The starting design was a 77-residue helical minibinder set against a T9SS type A sorting domain-containing protein from a Chlorobiota bacterium.

Target: MKQALRILMWLGATVALWASWSSPPQTGSSPPILQPSLQQSDRRTIADSLPRENRIHSIRESNGEYLLVIELATDQMRLDIGVYNLLGKRVATVYQGRAAAGVREYPIPTAGLPNGIYICVVQGNGFRLAQKFALSR

Starting binder: SDEEEAEFDVDFFAEVSESMSEEDRKKIKEILEDVASSSDDPELGKIASRRAFKKLVNELGMSEKAAKRRIRGLKNL

Predicted starting complex, target first:
Amino acid sequence: MKQALRILMWLGATVALWASWSSPPQTGSSPPILQPSLQQSDRRTIADSLPRENRIHSIRESNGEYLLVIELATDQMRLDIGVYNLLGKRVATVYQGRAAAGVREYPIPTAGLPNGIYICVVQGNGFRLAQKFALSR
Amino acid sequence: SDEEEAEFDVDFFAEVSESMSEEDRKKIKEILEDVASSSDDPELGKIASRRAFKKLVNELGMSEKAAKRRIRGLKNL
Repeated sequence: MKQALRILMWLGATVALWASWSSPPQTGSSPPILQPSLQQSDRRTIADSLPRENRIHSIRESNGEYLLVIELATDQMRLDIGVYNLLGKRVATVYQGRAAAGVREYPIPTAGLPNGIYICVVQGNGFRLAQKFALSR
Repeated sequence: SDEEEAEFDVDFFAEVSESMSEEDRKKIKEILEDVASSSDDPELGKIASRRAFKKLVNELGMSEKAAKRRIRGLKNL
């Protein structure tokens, strides 16, 4: 069991995110497991084997609008997402506040920013992620 | 995309001082953009990094340590 979890972590972010692709697999309303223990919260790292890792999935561009897609491993009470120029100056705030675990999408405010390369920084409890993107209009 | 593996270098967040001339800040930005825009090609990335290092140190007087840390921070993105 422990070995498998370590291997999963080494495999990176994949897939195993969703341990059972049939999701509410426990079958909807009749998870007898609720009473036992292997329910979501108690299967040690089983529900935890969902790929709950903090990462930036992508920054997508469409018609001059930029959309940040991230994944949060846990609920965040103070998620802070900002845009910085290459001189290290914060030039926009994407989001500040609470965020639930899971995949989240945030529009990146780019109004008024000159074309160039910027860095989007996602900072939460115990992690800081960054990805550069080119603003071109 | 392995952004989560590249811990963002905190020295990058040290904003370039406003006491530097605007011309120098503009030059630094252009130099760093050269590095950041070449990350798609490893060979171009090496060339751009060497060129940027020389410019930051020799033309703008940045310490070798600071120049290397800023360039490394961009390459890890």

Helix 2 of the binder lay along a target loop, with Ile28 and Lys29 against the target's Leu87, and Leu32 and Glu33 against its Leu86. Farther along, the binder's Ala36 and Ser39 reached the target's strands, packing on Ile117 and hydrogen bonding to Lys132, respectively. Near the binder's ends, Phe8 touched the target's Ile119, while Leu77 rested on its Ile119, Ala130 and Lys132.

All structures and binding outcomes here were computed, not measured. Each design was compared with the parent sequence, meaning the best one up to that point.

## Design 1: L32N

Given L32N, the model expected weaker binding. Leu32 in helix 2 had packed on the target's Leu86, and with asparagine the binder could not be placed reliably. Losing a leucine-to-leucine contact may have gone uncompensated in this background.

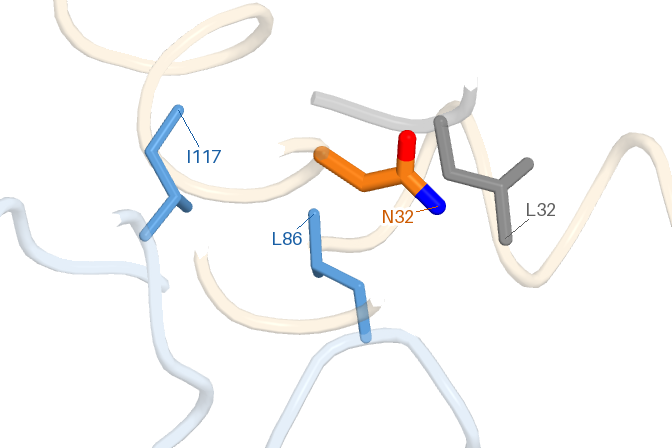
L32N overlaid on the parent pose near Leu86 and Ile117, with the old side chain gray, the new one orange and target residues blue. Here and below, any dashes link polar atoms that lie close in one sampled model; the text follows the consensus of the predictions, so the two can differ.

## Design 2: E33M

The E33M variant looked like a worse binder in the prediction. Glu33, also in helix 2, had leaned on the target's Leu86. Methionine might seem a natural partner for leucine, but the docking became uncertain, leaving no contacts to explain the loss.

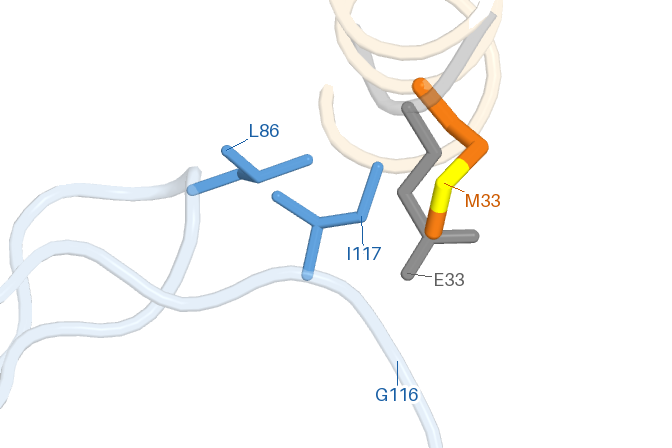
E33M beside the target's Leu86, Gly116 and Ile117.

## Design 3: F12T

The computed outcome of F12T for target engagement was a loss. Phe12 in helix 1 had no consistent target contact, yet threonine left the binding mode unresolved. The ring may have supported the binder's own fold.

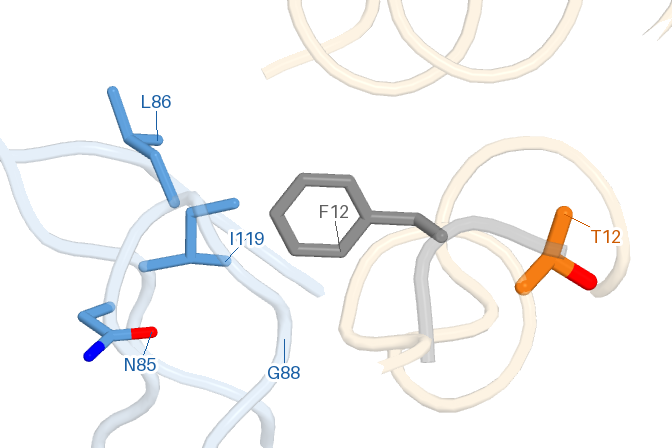
F12T overlaid on the parent pose near the target's Asn85, Leu86, Gly88 and Ile119.

## Design 4: L77F

With L77F, binding was expected to diminish. The C-terminal leucine had nestled against the target's Ile119, Ala130 and Lys132, whereas phenylalanine gave no dependable complex. Both are hydrophobic, so the larger, flat ring probably suited this spot less well.

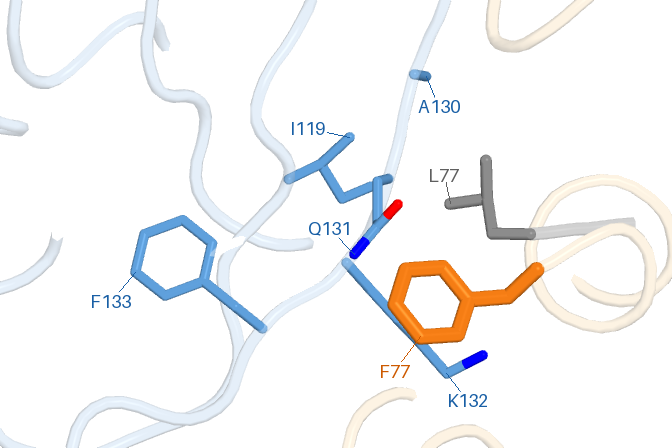
L77F overlaid on the parent pose near the target's Ile119, Ala130 and Lys132.

## Design 5: L74Y

L74Y came out as a poorer predicted binder than the parent sequence. Leu74 in helix 4 had only grazed the target's Leu86, Ile119 and Lys132. The tyrosine variant had no trustworthy placement, perhaps because a bulky ring with a hydroxyl was hard to accommodate there.

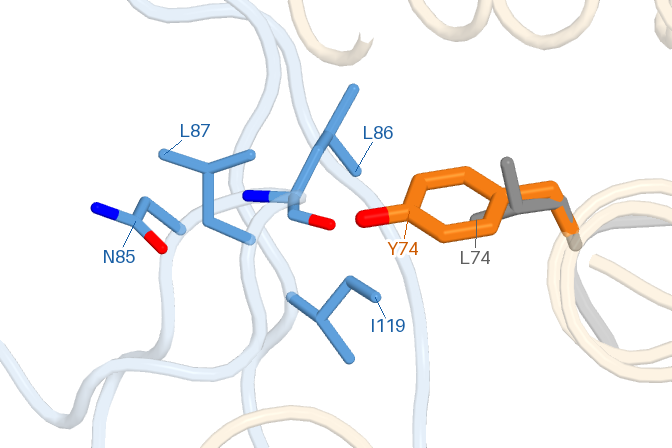
L74Y overlaid on the parent pose near the target's Leu86, Leu87 and Ile119.

## Design 6: F12H

For F12H, modelled engagement fell. Histidine kept a ring at this helix 1 position, which had lacked lasting target contacts, but the docking was again unclear. Both histidine and threonine are smaller and more polar than phenylalanine, suggesting a need for nonpolar bulk.

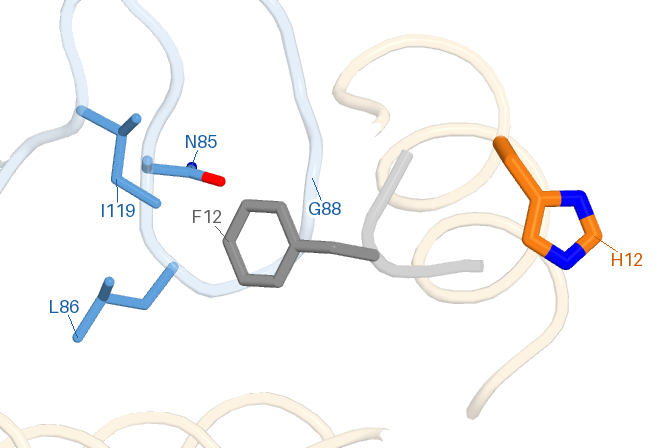
F12H overlaid on the parent pose near the target's Asn85, Leu86, Gly88 and Ile119.

## Design 7: A36L

Given A36L, the model anticipated reduced binding. Ala36 in helix 2 had sat against the target's Ile117, and with leucine no convincing arrangement emerged. A side chain that long may have crowded a close approach between helix and strand.

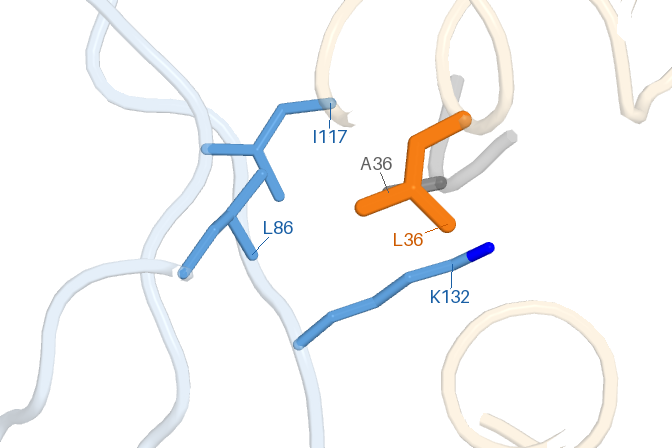
A36L beside the target's Leu86, Ile117 and Lys132.

## Design 8: F8A+F12I+R70D

The F8A+F12I+R70D variant was predicted to bind less well, and its position on the target was uncertain. Alanine removed the Phe8 ring that had packed on the target's Ile119. Neither Phe12 nor Arg70, whose charge was reversed in helix 4, had touched the target consistently. No single change could be blamed.

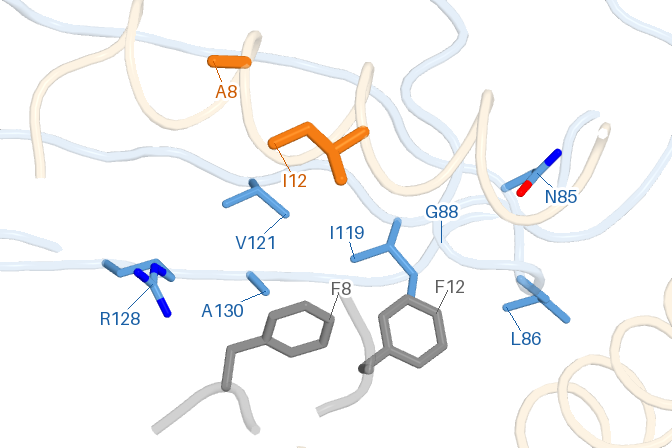
F8A and F12I overlaid on the parent pose near the target's Leu86, Ile119, Val121 and Ala130.

## Design 9: V10P

The computed outcome of V10P was an improvement. Val10, at the start of helix 1, had merely brushed the target's Arg128. The binder shifted, and Pro10 packed on the target's Tyr84 and Gly88. Proline fits well at the start of a helix and against aromatic rings, either of which may have helped. V10P was carried forward.

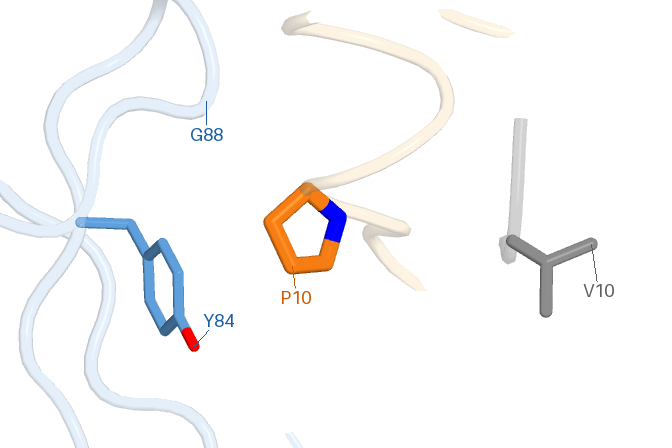
V10P beside the target's Tyr84 and Gly88, with the old binder overlaid on the new pose.

## Design 10: D9N

With D9N, the model expected poorer binding. Asp9, in the loop before helix 1, had packed on the target's Arg128 and formed a salt bridge with it, while Asn9 hardly reached it. The two side chains are similar in size, so the missing negative charge was the likely cause.

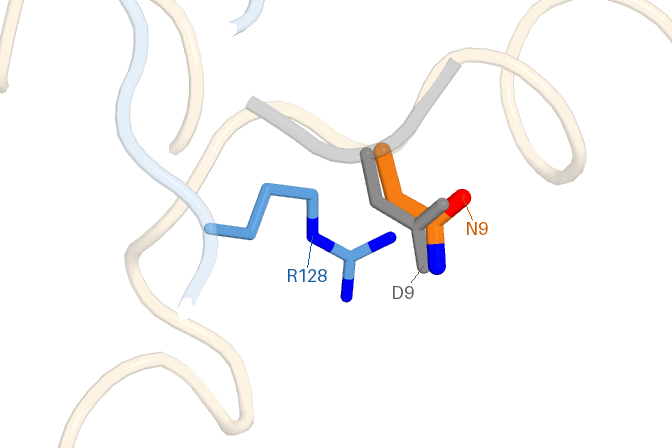
D9N beside the target's Arg128.

## Design 11: L77S

The L77S variant looked like a far worse binder in the model, with no reliable docking. Small, polar serine presumably could not cover the target's Ile119, Ala130 and Lys132 as leucine had. Together with phenylalanine, this suggested that both shape and hydrophobicity mattered at the C-terminus.

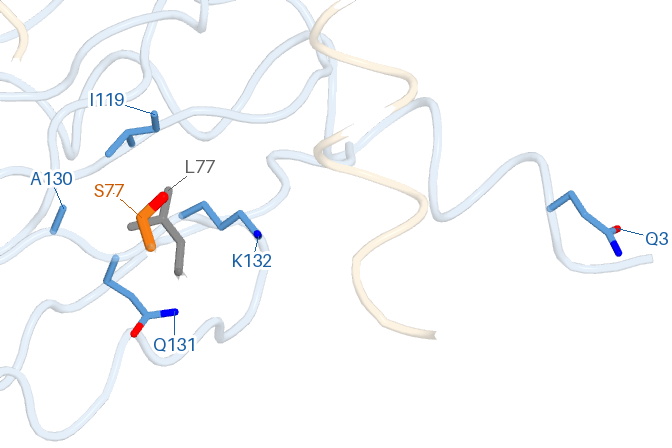
L77S beside the target's Ile119, Ala130 and Lys132.

## Design 12: N76P

N76P brought a loss in predicted engagement. Asn76, at the end of helix 4, had no regular target contact, yet proline left the complex poorly defined. Lacking a backbone NH, it may have distorted the last turn and displaced the neighboring Leu77.

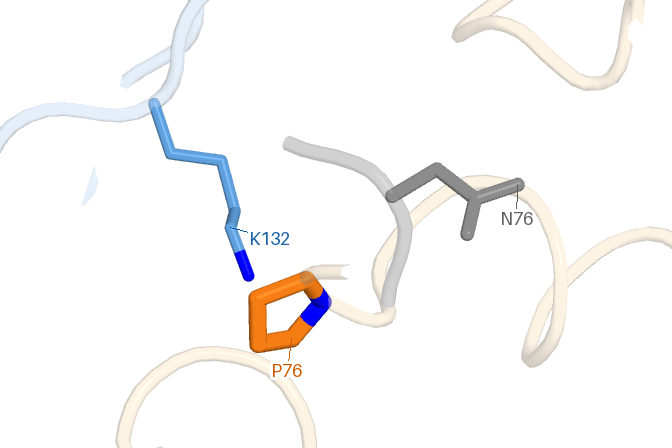
N76P near the target's Lys132.

## Design 13: E30A

Given E30A, binding was expected to improve. The pose moved, but neither glutamate nor alanine at this helix 2 position held a target contact, so contacts did not explain the gain. Alanine's preference for helices was one possible reason. E30A joined the parent sequence.

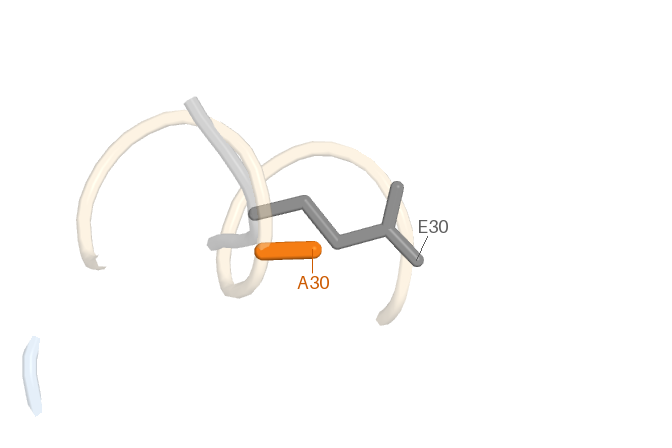
E30A, with no target residue close enough to be drawn.

## Design 14: K29H+L32N+E33T

The K29H+L32N+E33T variant looked like a better predicted binder than the parent sequence. In helix 2, His29 packed on the target's Leu87 as lysine had. Asn32 kept the packing on the target's Leu86 and added a hydrogen bond to its backbone, while Thr33 only skimmed Leu86 and Ile117. As the binder resettled, its Phe8 left the target's Tyr84, and its Ile28 left Leu87.

L32N alone had fared worse in the starting sequence, so its value apparently depended on its neighbors or on the pose reached since. An amide can satisfy an exposed loop backbone, but only when well aligned. All three changes were kept, with none individually credited.

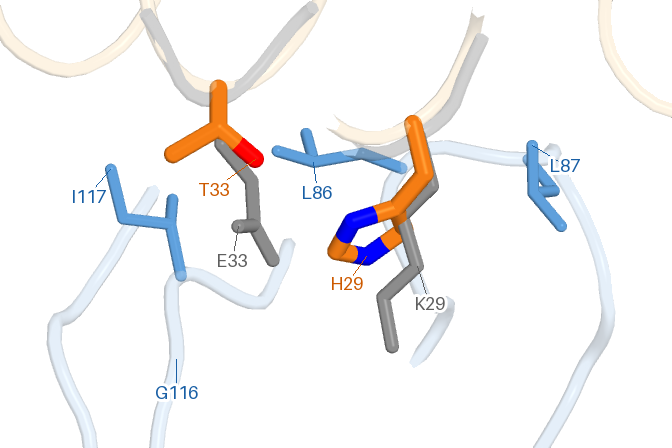
K29H and E33T beside the target's Leu86, Leu87 and Ile117.

## Design 15: A36V

For A36V, the modelled outcome was a gain. Ala36 had by then been packing on the target's Leu86 and Ile117, with its backbone hydrogen bonded to Lys132. In a shifted pose, Val36 kept that bond and Ile117, and traded Leu86 for packing on Lys132. Compact valine may have filled a space too small for leucine, although leucine was tried in an earlier background. A36V was retained.

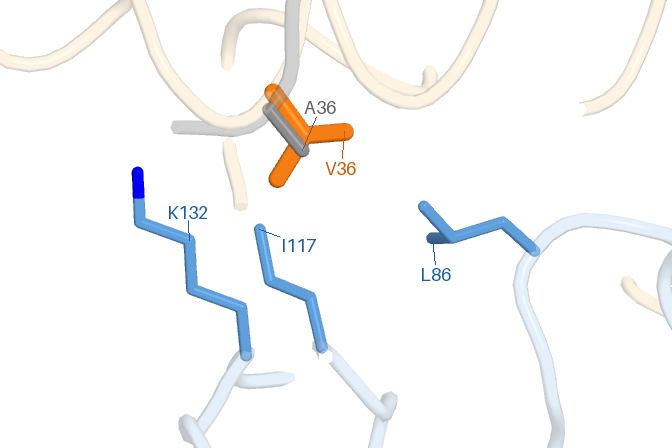
A36V beside the target's Leu86, Ile117 and Lys132.

## Design 16: D9N+G45S+K68R

With D9N+G45S+K68R, the model expected much weaker binding. Asn9 hydrogen bonded to the target's Arg128, where Asp9 had packed. Positions 45 in helix 3 and 68 in helix 4 had no stable target contact before or after. The binder moved, its Val36 gaining the target's Leu86 while Phe8 lost Val121 and Leu77 lost Ala130. That lost packing may have outweighed the new contacts, though no one change could be held responsible.

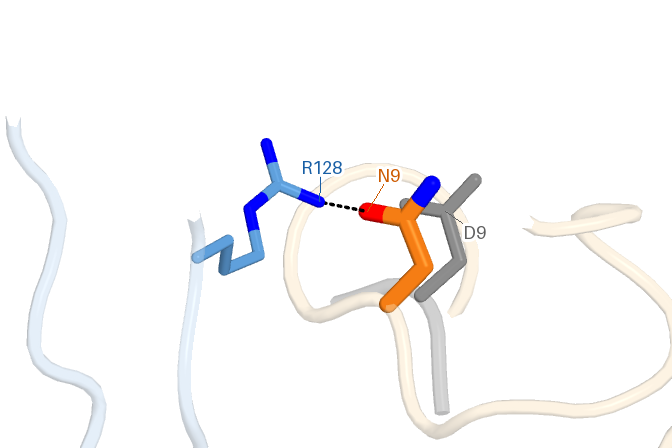
D9N beside the target's Arg128, with the old binder overlaid on the new pose.

## Design 17: E5Q+P10E+L77G

E5Q+P10E+L77G looked far worse for predicted binding and gave no credible pose. Glu5, in the N-terminal loop, had only lightly touched the target's Arg128. The other changes removed the proline that lay on the target's Tyr84 and the leucine that covered its Ile119, Ala130 and Lys132. Either removal could plausibly have hurt, but their effects were not separated.

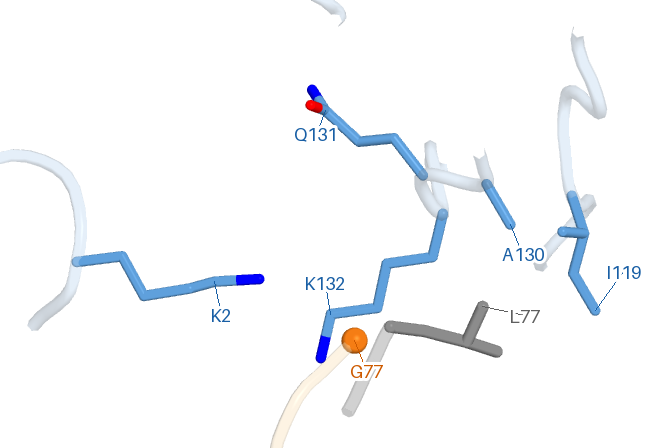
L77G overlaid on the parent pose near the target's Ile119, Ala130 and Lys132.

## What the predictions favored

The best design was design 15, carrying V10P+K29H+E30A+L32N+E33T+A36V. It had a confidently modelled interface and was predicted to bind far better than the start.

Final binder: SDEEEAEFDPDFFAEVSESMSEEDRKKIHAINTDVVSSSDDPELGKIASRRAFKKLVNELGMSEKAAKRRIRGLKNL

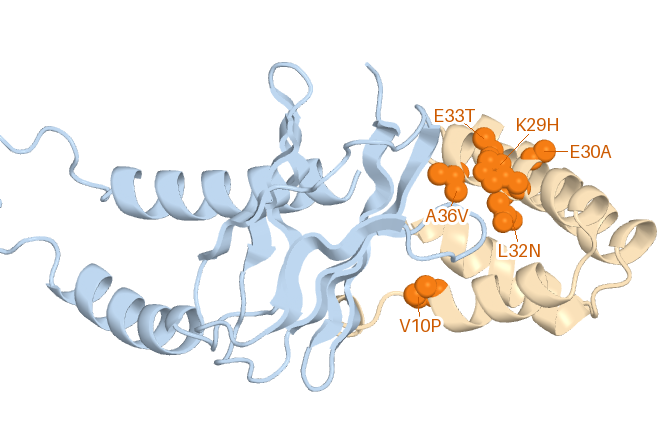
The final complex, with the target pale blue, the binder pale orange and side chains that differ from the start as orange spheres.

On the target's strands, the predictions favored nonpolar cover of the right size: the binder's Phe8 on Ile119, Val121 and Ala130, its Leu77 on Ile119, Ala130 and Lys132, and its compact Val36 on Ile117 and Lys132. Polar contacts bordered this patch. The binder's Ser39 hydrogen bonded to the target's Lys132, and its Asp40 formed a salt bridge with the same lysine. Glu4 and Ala6 of the binder paired backbone to backbone with the target's Arg128, against which Asp9 packed. Glu4 also hydrogen bonded to the target's Asn54, though it sat near the like-charged Glu53.

Around the target's loop from Tyr84 to Gly88, the favored design combined packing with backbone recognition. The binder's Pro10 lay on Tyr84 and its His29 on Leu87, while its Ala14 and Ser17 hydrogen bonded to the Leu87 backbone, and its Asn32 to that of Leu86.

The predictions argued against replacing the binder's Leu77 with an aromatic or very small residue, neutralizing Asp9, or shrinking Phe12. They also disfavored methionine at 33, leucine at 36, tyrosine at 74 and proline at 76. Asparagine at 32 was favored only in a later background, alongside His29 and Thr33, so it should not be copied in isolation.